Substitutions in a nanobody designed against a ribonuclease P protein

The target was the ribonuclease P protein component from a Clostridiales bacterium.

Target sequence: MQQQYRIRKNGHFRFVYRRGKHASGKLIRLHYVKARRIQVGFSVSRQVGGAVTRNLVKRRLRESFRHLIPDVKGGHYVFTANPASALASYQELSNQMRALLSRVDALKGAP

Starting nanobody, numbered sequentially along the chain: EVQLVESGGGVVQPGGSLRLSCVASRIILRYGAFAWYRQTPGNQRDWLATIISRRITEYADSVKGRFTVSRDNAKNTVYLQMNSLRPEDTALYYCRDENRLYWGQGTLVTVSS

Computed backbone of the complex, before any changes:
Amino acid sequence: MQQQYRIRKNGHFRFVYRRGKHASGKLIRLHYVKARRIQVGFSVSRQVGGAVTRNLVKRRLRESFRHLIPDVKGGHYVFTANPASALASYQELSNQMRALLSRVDALKGAP
Amino acid sequence: EVQLVESGGGVVQPGGSLRLSCVASRIILRYGAFAWYRQTPGNQRDWLATIISRRITEYADSVKGRFTVSRDNAKNTVYLQMNSLRPEDTALYYCRDENRLYWGQGTLVTVSS
Repeated sequence: MQQQYRIRKNGHFRFVYRRGKHASGKLIRLHYVKARRIQVGFSVSRQVGGAVTRNLVKRRLRESFRHLIPDVKGGHYVFTANPASALASYQELSNQMRALLSRVDALKGAP
Repeated sequence: EVQLVESGGGVVQPGGSLRLSCVASRIILRYGAFAWYRQTPGNQRDWLATIISRRITEYADSVKGRFTVSRDNAKNTVYLQMNSLRPEDTALYYCRDENRLYWGQGTLVTVSS
């Protein structure tokens, strides 16, 4: 993931949580605030597993979102992984990410 | 070209059941996420349920416990089983391909006493 897309500050995460649209799935949750630039943060709780497992889940979420950057609207995105994400396939994580983006109206129209 | 065709709508009394079907063409259904929405006149479409995989489904609180989404990958079909129907469930029901953002044409469900 390019560094220019990363949310780093706790205040920025808190702003998105407070002001954003929200959609929840079994594997991940999404908070989204419309804005000009794309910014994304990923949160993976300790309940997901050990450090290796959490890093794998985070990497998969980053990779899935990276492929969607051309297709998403401008805005700030926070994805939070639930414990079930540790047992999910990459395809299941990617499918849920797209479904959550659709539910908050964050995807550009189909070509 | 993706096409989604809903069927199974109709008129039913409160407490009744209906099963809606959504047949997909030109796509392999097991690789995608599909959802059901409904719409009443003058309102936005409301999300009801999503199927991510055969084992991963999600529901809006308003229908949880009454509606069940499922799919038959061999028939390329997504289903919505609706039980314990109420007058407020009266709406036009749509399925949607959440990956390609295609909507079906809708099937009307009327629940009236």

All structures and effects on binding described here came from computational prediction, not from laboratory measurement.

The first variant, R96N, made predicted binding much weaker than in the starting design. Arg96, in the binder's CDR3, had hydrogen-bonded to Ser102 of the target, and with asparagine there the nanobody could not be placed with confidence. Asparagine can form hydrogen bonds too, but it is much shorter and uncharged, so reach or charge may have been missing.

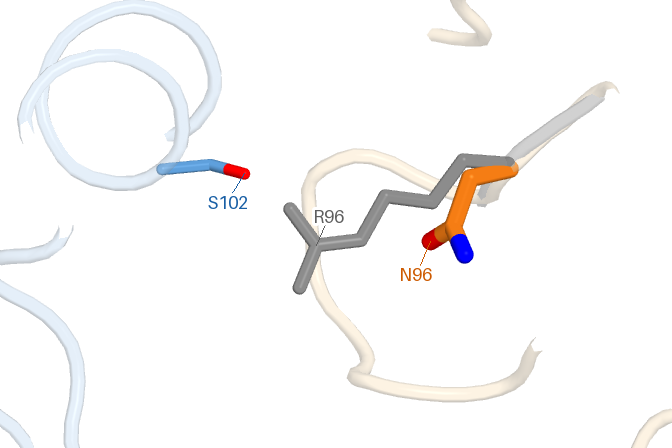
R96N near target Ser102, with the variant laid onto the earlier pose, the old side chain in gray, the new one in orange and target residues in blue. Dashes in these pictures mark polar contacts in a single prediction; the text counts only contacts that most of the models share.

R96Y also scored far below the starting design. No reliable pose emerged to show a replacement for the bond to target Ser102. Tyrosine reaches further than asparagine, but its hydroxyl sits on a rigid ring, and the two results together suggested a need for arginine's flexible length or charged tip.

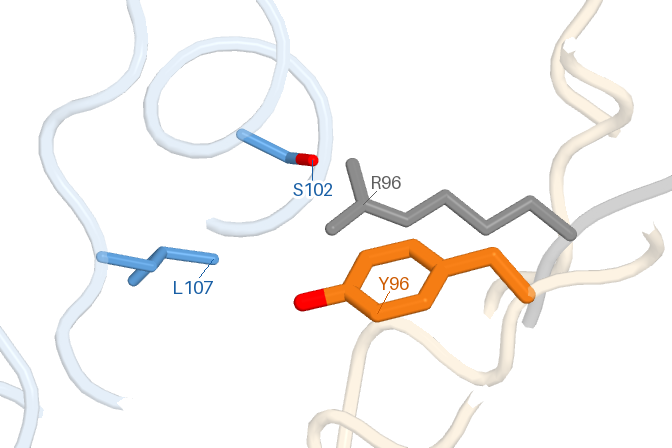
R96Y with target Ser102 and Leu107.

With I52T, in CDR2, the modelled interface deteriorated sharply. The binder's Ile52 had rested against Glu92, Asn95 and Gln96 on a target helix, whereas the threonine variant had no dependable placement. Those target residues are polar, but their side-chain carbons offer a surface for nonpolar packing, which the smaller, more polar threonine probably covered poorly.

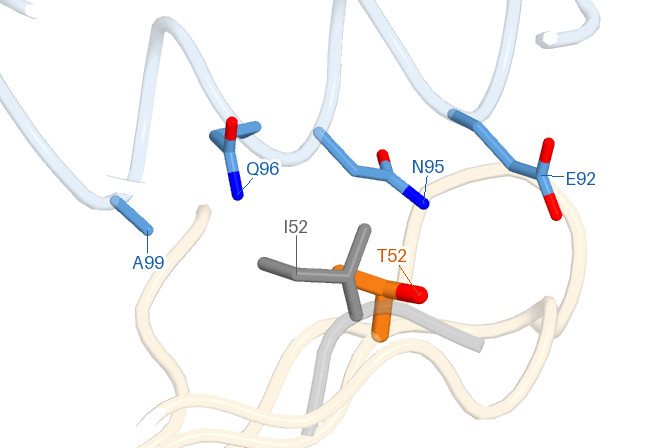
I52T laid onto the earlier pose, beside target Glu92, Asn95, Gln96 and Ala99.

R55P was predicted to weaken binding greatly. Arg55 in CDR2 had formed a salt bridge with the target's Glu92, and the variant's pose was uncertain. Proline both removes the charge and restricts the backbone, so the lost ion pair could not be separated from a possible distortion of the loop.

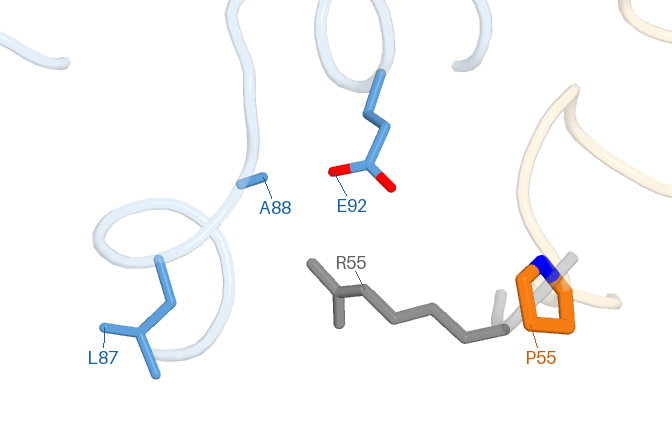
R55P with target Leu87, Ala88 and Glu92.

Predicted binding was again far weaker with I52N. Isoleucine's packing against target Glu92, Asn95 and Gln96 gave way to an unresolved binding mode. An amide might seem a natural partner for these residues but, like threonine, it apparently could not stand in for a hydrocarbon side chain.

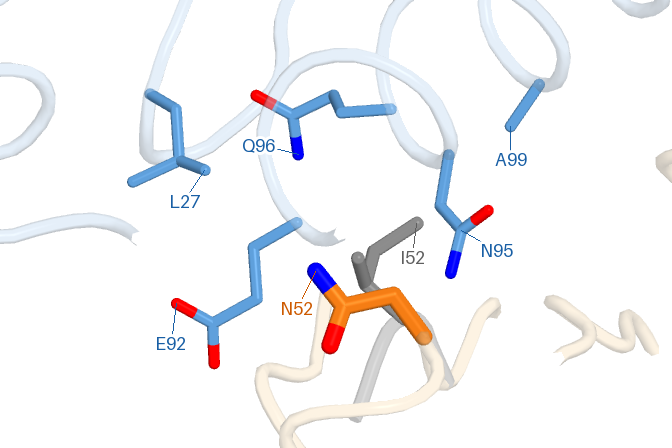
I52N laid onto the earlier pose, with target Leu27, Glu92, Asn95, Gln96 and Ala99.

S53Y scored about level with the starting design and was not kept. Ser53 in CDR2 had touched and hydrogen-bonded to target Glu92, while the tyrosine made no consistent contact. The binder also lost the packing of Ile52 against Glu92 and of Glu98 against target Ala99. That this cost so little suggested that these particular contacts were dispensable.

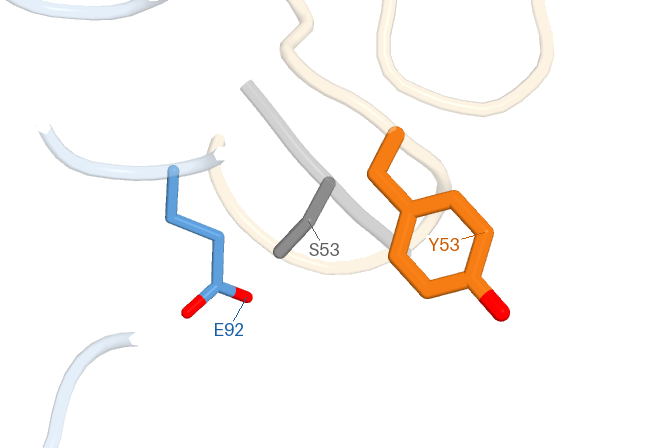
S53Y beside target Glu92.

E58Y caused a large deterioration in the modelled interface. Glu58 in CDR2 had bridged a loop and a helix of the target, lying against Gly25, hydrogen-bonding to the Lys26 backbone and to Gln96, and forming a salt bridge with Arg103. The tyrosine variant could not be positioned reliably. A bulky neutral ring is presumably a poor substitute for a carboxylate that can accept hydrogen bonds from several directions.

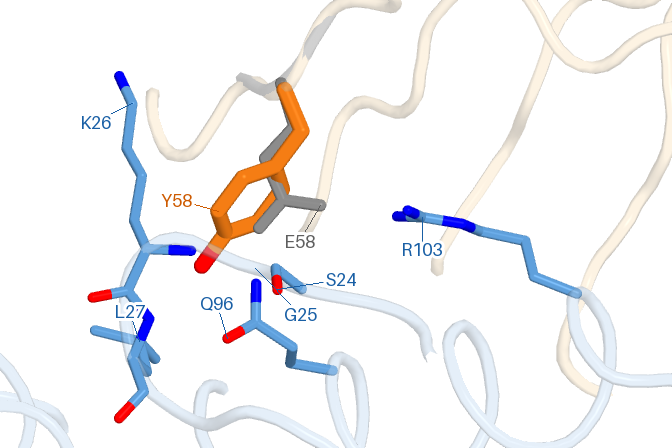
E58Y laid onto the earlier pose, among target Ser24, Gly25, Lys26, Leu27, Gln96 and Arg103.

Next door, T57F was predicted to weaken binding, though more moderately. The binder's Thr57 had used its backbone to hydrogen-bond to target Lys26, and with phenylalanine the pose became uncertain. Phenylalanine retains the same backbone groups, so the contact alone did not explain the loss. The ring may have disturbed the local conformation.

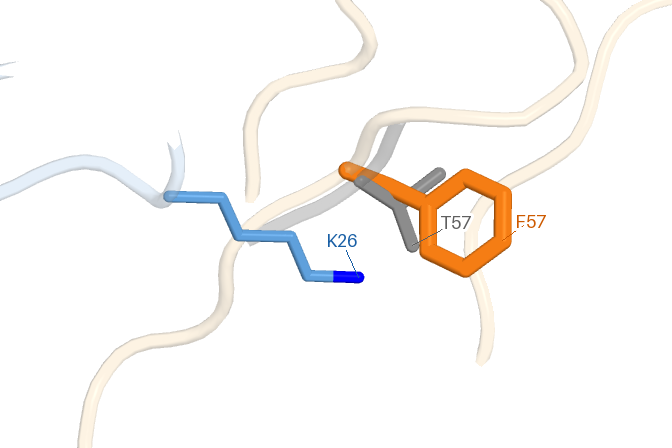
T57F beside target Lys26.

I52Y scored far below the starting design, which was still the best design so far. No trustworthy arrangement replaced isoleucine's contacts with target Glu92, Asn95 and Gln96. Since a larger side chain had now fared as poorly as the small polar ones, the site appeared to depend on shape as well as nonpolar surface.

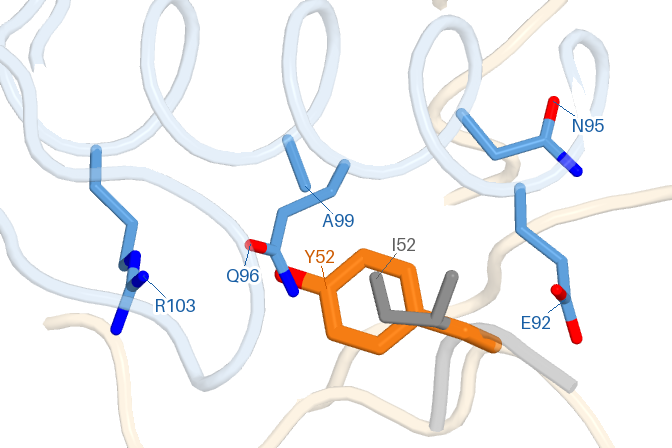
I52Y with target Glu92, Asn95, Gln96, Ala99 and Arg103.

A33H, in CDR1, made predicted binding much weaker. The methyl group of the binder's Ala33 had sat against target Asn95, and the histidine variant found no convincing pose. Where an alanine already reaches the target, there is probably little room for an imidazole ring.

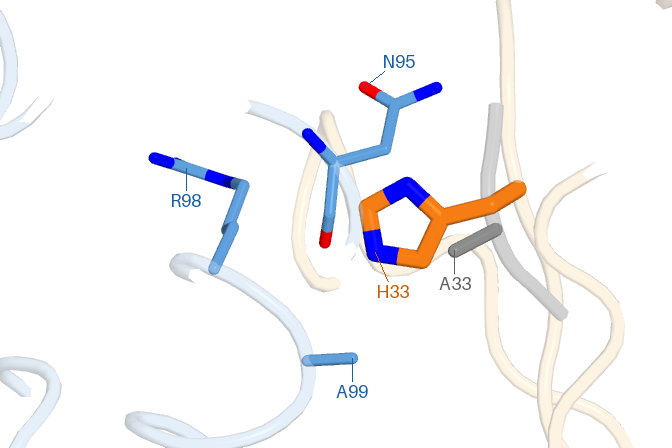
A33H with target Asn95, Arg98 and Ala99.

With L101S, the modelled interface improved greatly, and this variant became the best design so far. Leu101 in CDR3 had leaned on target Leu107, whereas the serine only grazed target Arg98. Giving up a hydrophobic contact would usually be a cost, so the contacts did not account for the gain. One possibility is that the smaller side chain let CDR3 settle more comfortably.

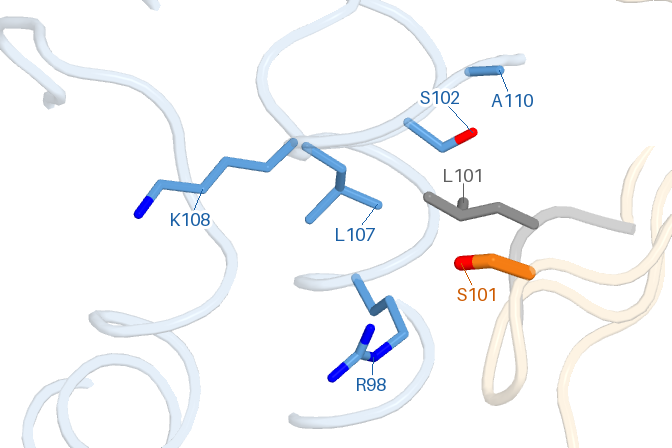
L101S with target Arg98, Ser102, Leu107, Lys108 and Ala110.

I56L, added to the L101S design, scored far below it. Ile56 in CDR2 had nestled against target Leu27 and Glu92, but the variant was modelled in a different pose, with its leucine against target Arg59. Leucine is about as large and hydrophobic as isoleucine, so the position of the branch seemed to matter for the original fit.

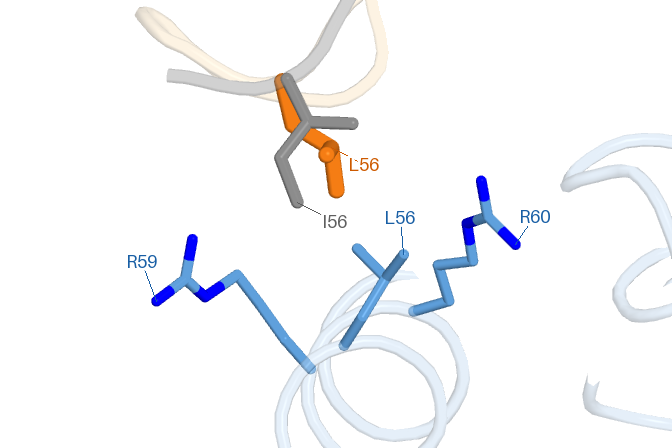
I56L with the old binder laid onto the new pose, near the target's Leu56, Arg59 and Arg60.

I52Q was predicted to weaken binding severely relative to the L101S design. There, the binder's Ile52 lay against target Glu92, Asn95 and Gln96 and also made a backbone hydrogen bond to Asn95. Glutamine left the placement in doubt. Every replacement tried here had changed the shape and introduced a polar group, consistent with a need for compact hydrocarbon.

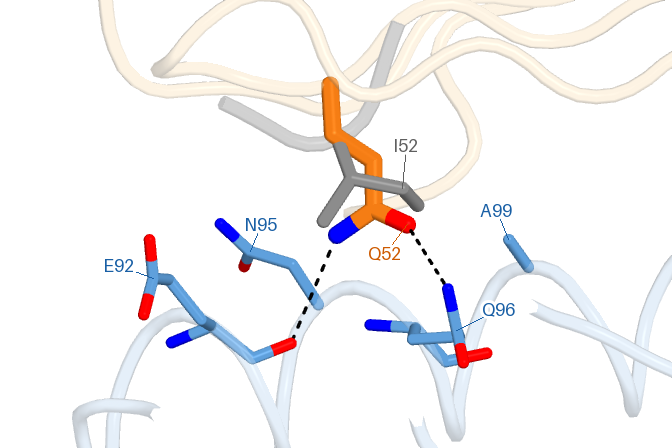
I52Q with target Glu92, Asn95, Gln96 and Ala99.

Predicted binding was stronger with G32N, which joined L101S in the best design so far. Both the glycine and the asparagine at this CDR1 position made only glancing contact with target Asn95, so no new interaction explained the gain. Replacing a flexible glycine might have steadied the loop between the binder's Tyr31 and Ala33.

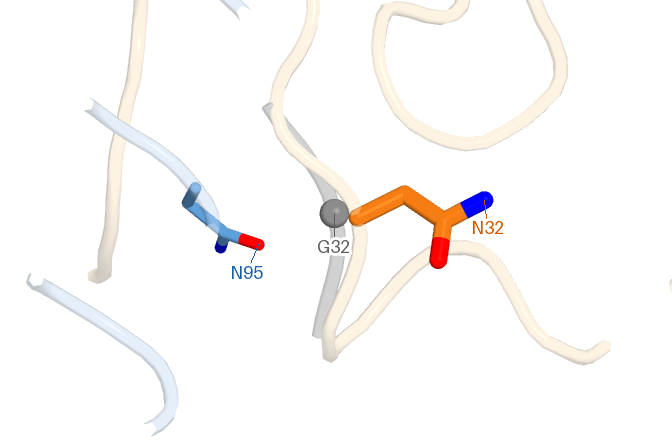
G32N beside target Asn95.

E98L improved the modelled interface over the L101S+G32N design and was carried forward. Glu98 in CDR3 had contacted target Ala99 and hydrogen-bonded to target Ser102. Leucine kept the Ala99 contact and gave up the hydrogen bond, while the binder's framework Tyr37 gained one to the Ser102 backbone. A nonpolar side chain plausibly suited the alanine's methyl group better and avoided the cost of partly burying a charge.

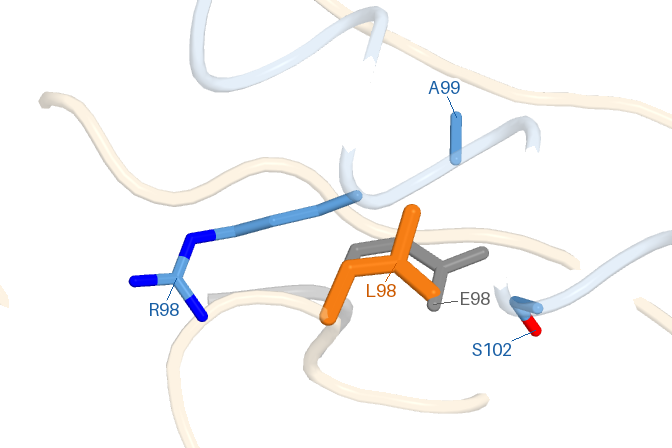
E98L with target Arg98, Ala99 and Ser102.

T50F scored far below the L101S+G32N+E98L design. Thr50 in CDR2 had only brushed target Ala99, and phenylalanine pressed against both Ala99 and Arg103. However, the binder's Tyr37 lost its bond to the target's Ser102 backbone, and the binder's Asn99 lost its packing against target Arg98. The ring probably acted as a wedge, making local contact at the expense of the surrounding fit.

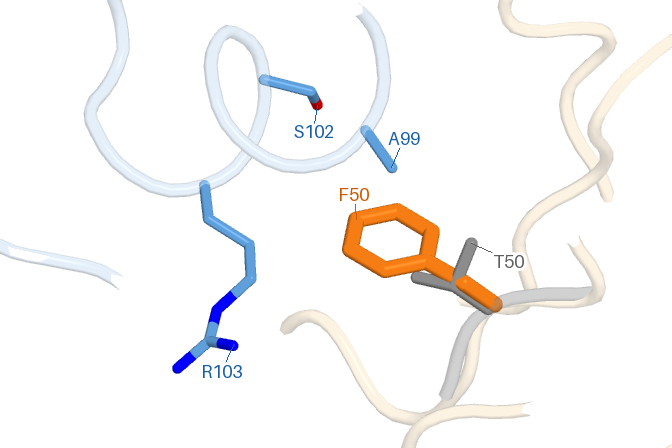
T50F with target Ala99, Ser102 and Arg103.

I56V made predicted binding much weaker than in the same best design so far. The binder's Ile56 had fitted against target Leu27 and Glu92, while valine only skimmed Lys26 and Glu92. Valine keeps isoleucine's branch point but is a carbon shorter. Taken with the leucine result, this implied that both length and branching were needed to engage Leu27.

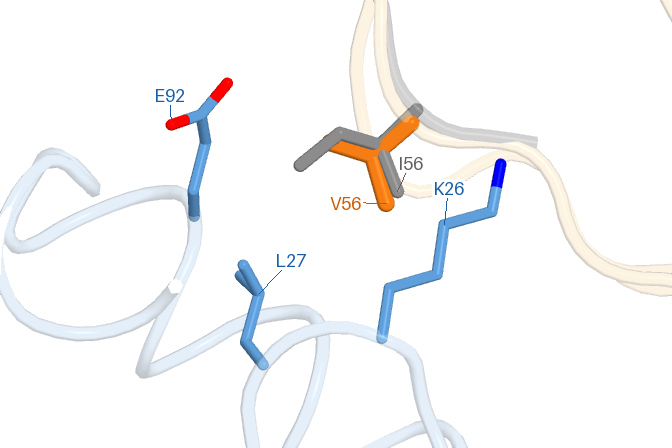
I56V with target Lys26, Leu27 and Glu92.

The best design overall was L101S+G32N+E98L, which scored far above the starting nanobody and had a confidently predicted interface.

Final sequence: EVQLVESGGGVVQPGGSLRLSCVASRIILRYNAFAWYRQTPGNQRDWLATIISRRITEYADSVKGRFTVSRDNAKNTVYLQMNSLRPEDTALYYCRDLNRSYWGQGTLVTVSS

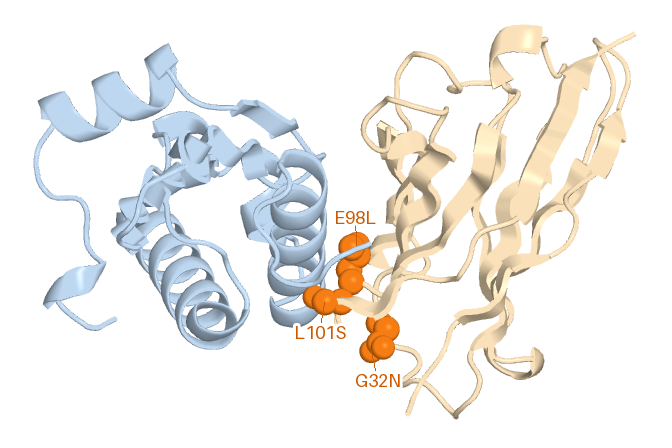
The whole final complex, with the target in pale blue, the binder in pale orange and the side chains that differ from the start as orange spheres.

The predictions favored a binder that lay along the target helix from Gln91 to Arg103 and also held the Gly25 to Leu27 loop. CDR2 was especially sensitive. It did best with isoleucine at 52, against target Glu92, Asn95 and Gln96, and isoleucine at 56, against Leu27 and Glu92. Arginine at 55 paired with Glu92, threonine at 57 made a backbone bond to Lys26, and glutamate at 58 bonded to the Lys26 backbone and Gln96. Its initial salt bridge with target Arg103 was absent from the final model, where framework Trp47 still lay against that arginine.

Elsewhere, the predictions favored a small alanine at binder position 33, against target Asn95, arginine at 96, reaching Ser102 and Leu107, and nonpolar leucine at 98, over Ala99. Serine at 101 and asparagine at 32 were preferred for reasons the contacts did not reveal. The binder's Tyr31 and Asn99 also bonded to target Asn95, Tyr37 to Ser102 and Arg103, and Arg45 and Trp103 met Pro111, though none of these was varied.

The changes to avoid, according to the predictions, were polar replacements at 52, even conservative swaps at 56, proline at 55, and asparagine or tyrosine at 96. Aromatic rings were disfavored at 33, 50, 52, 57 and 58, and merely tolerated at 53. A close match in shape appeared to count for more than added bulk.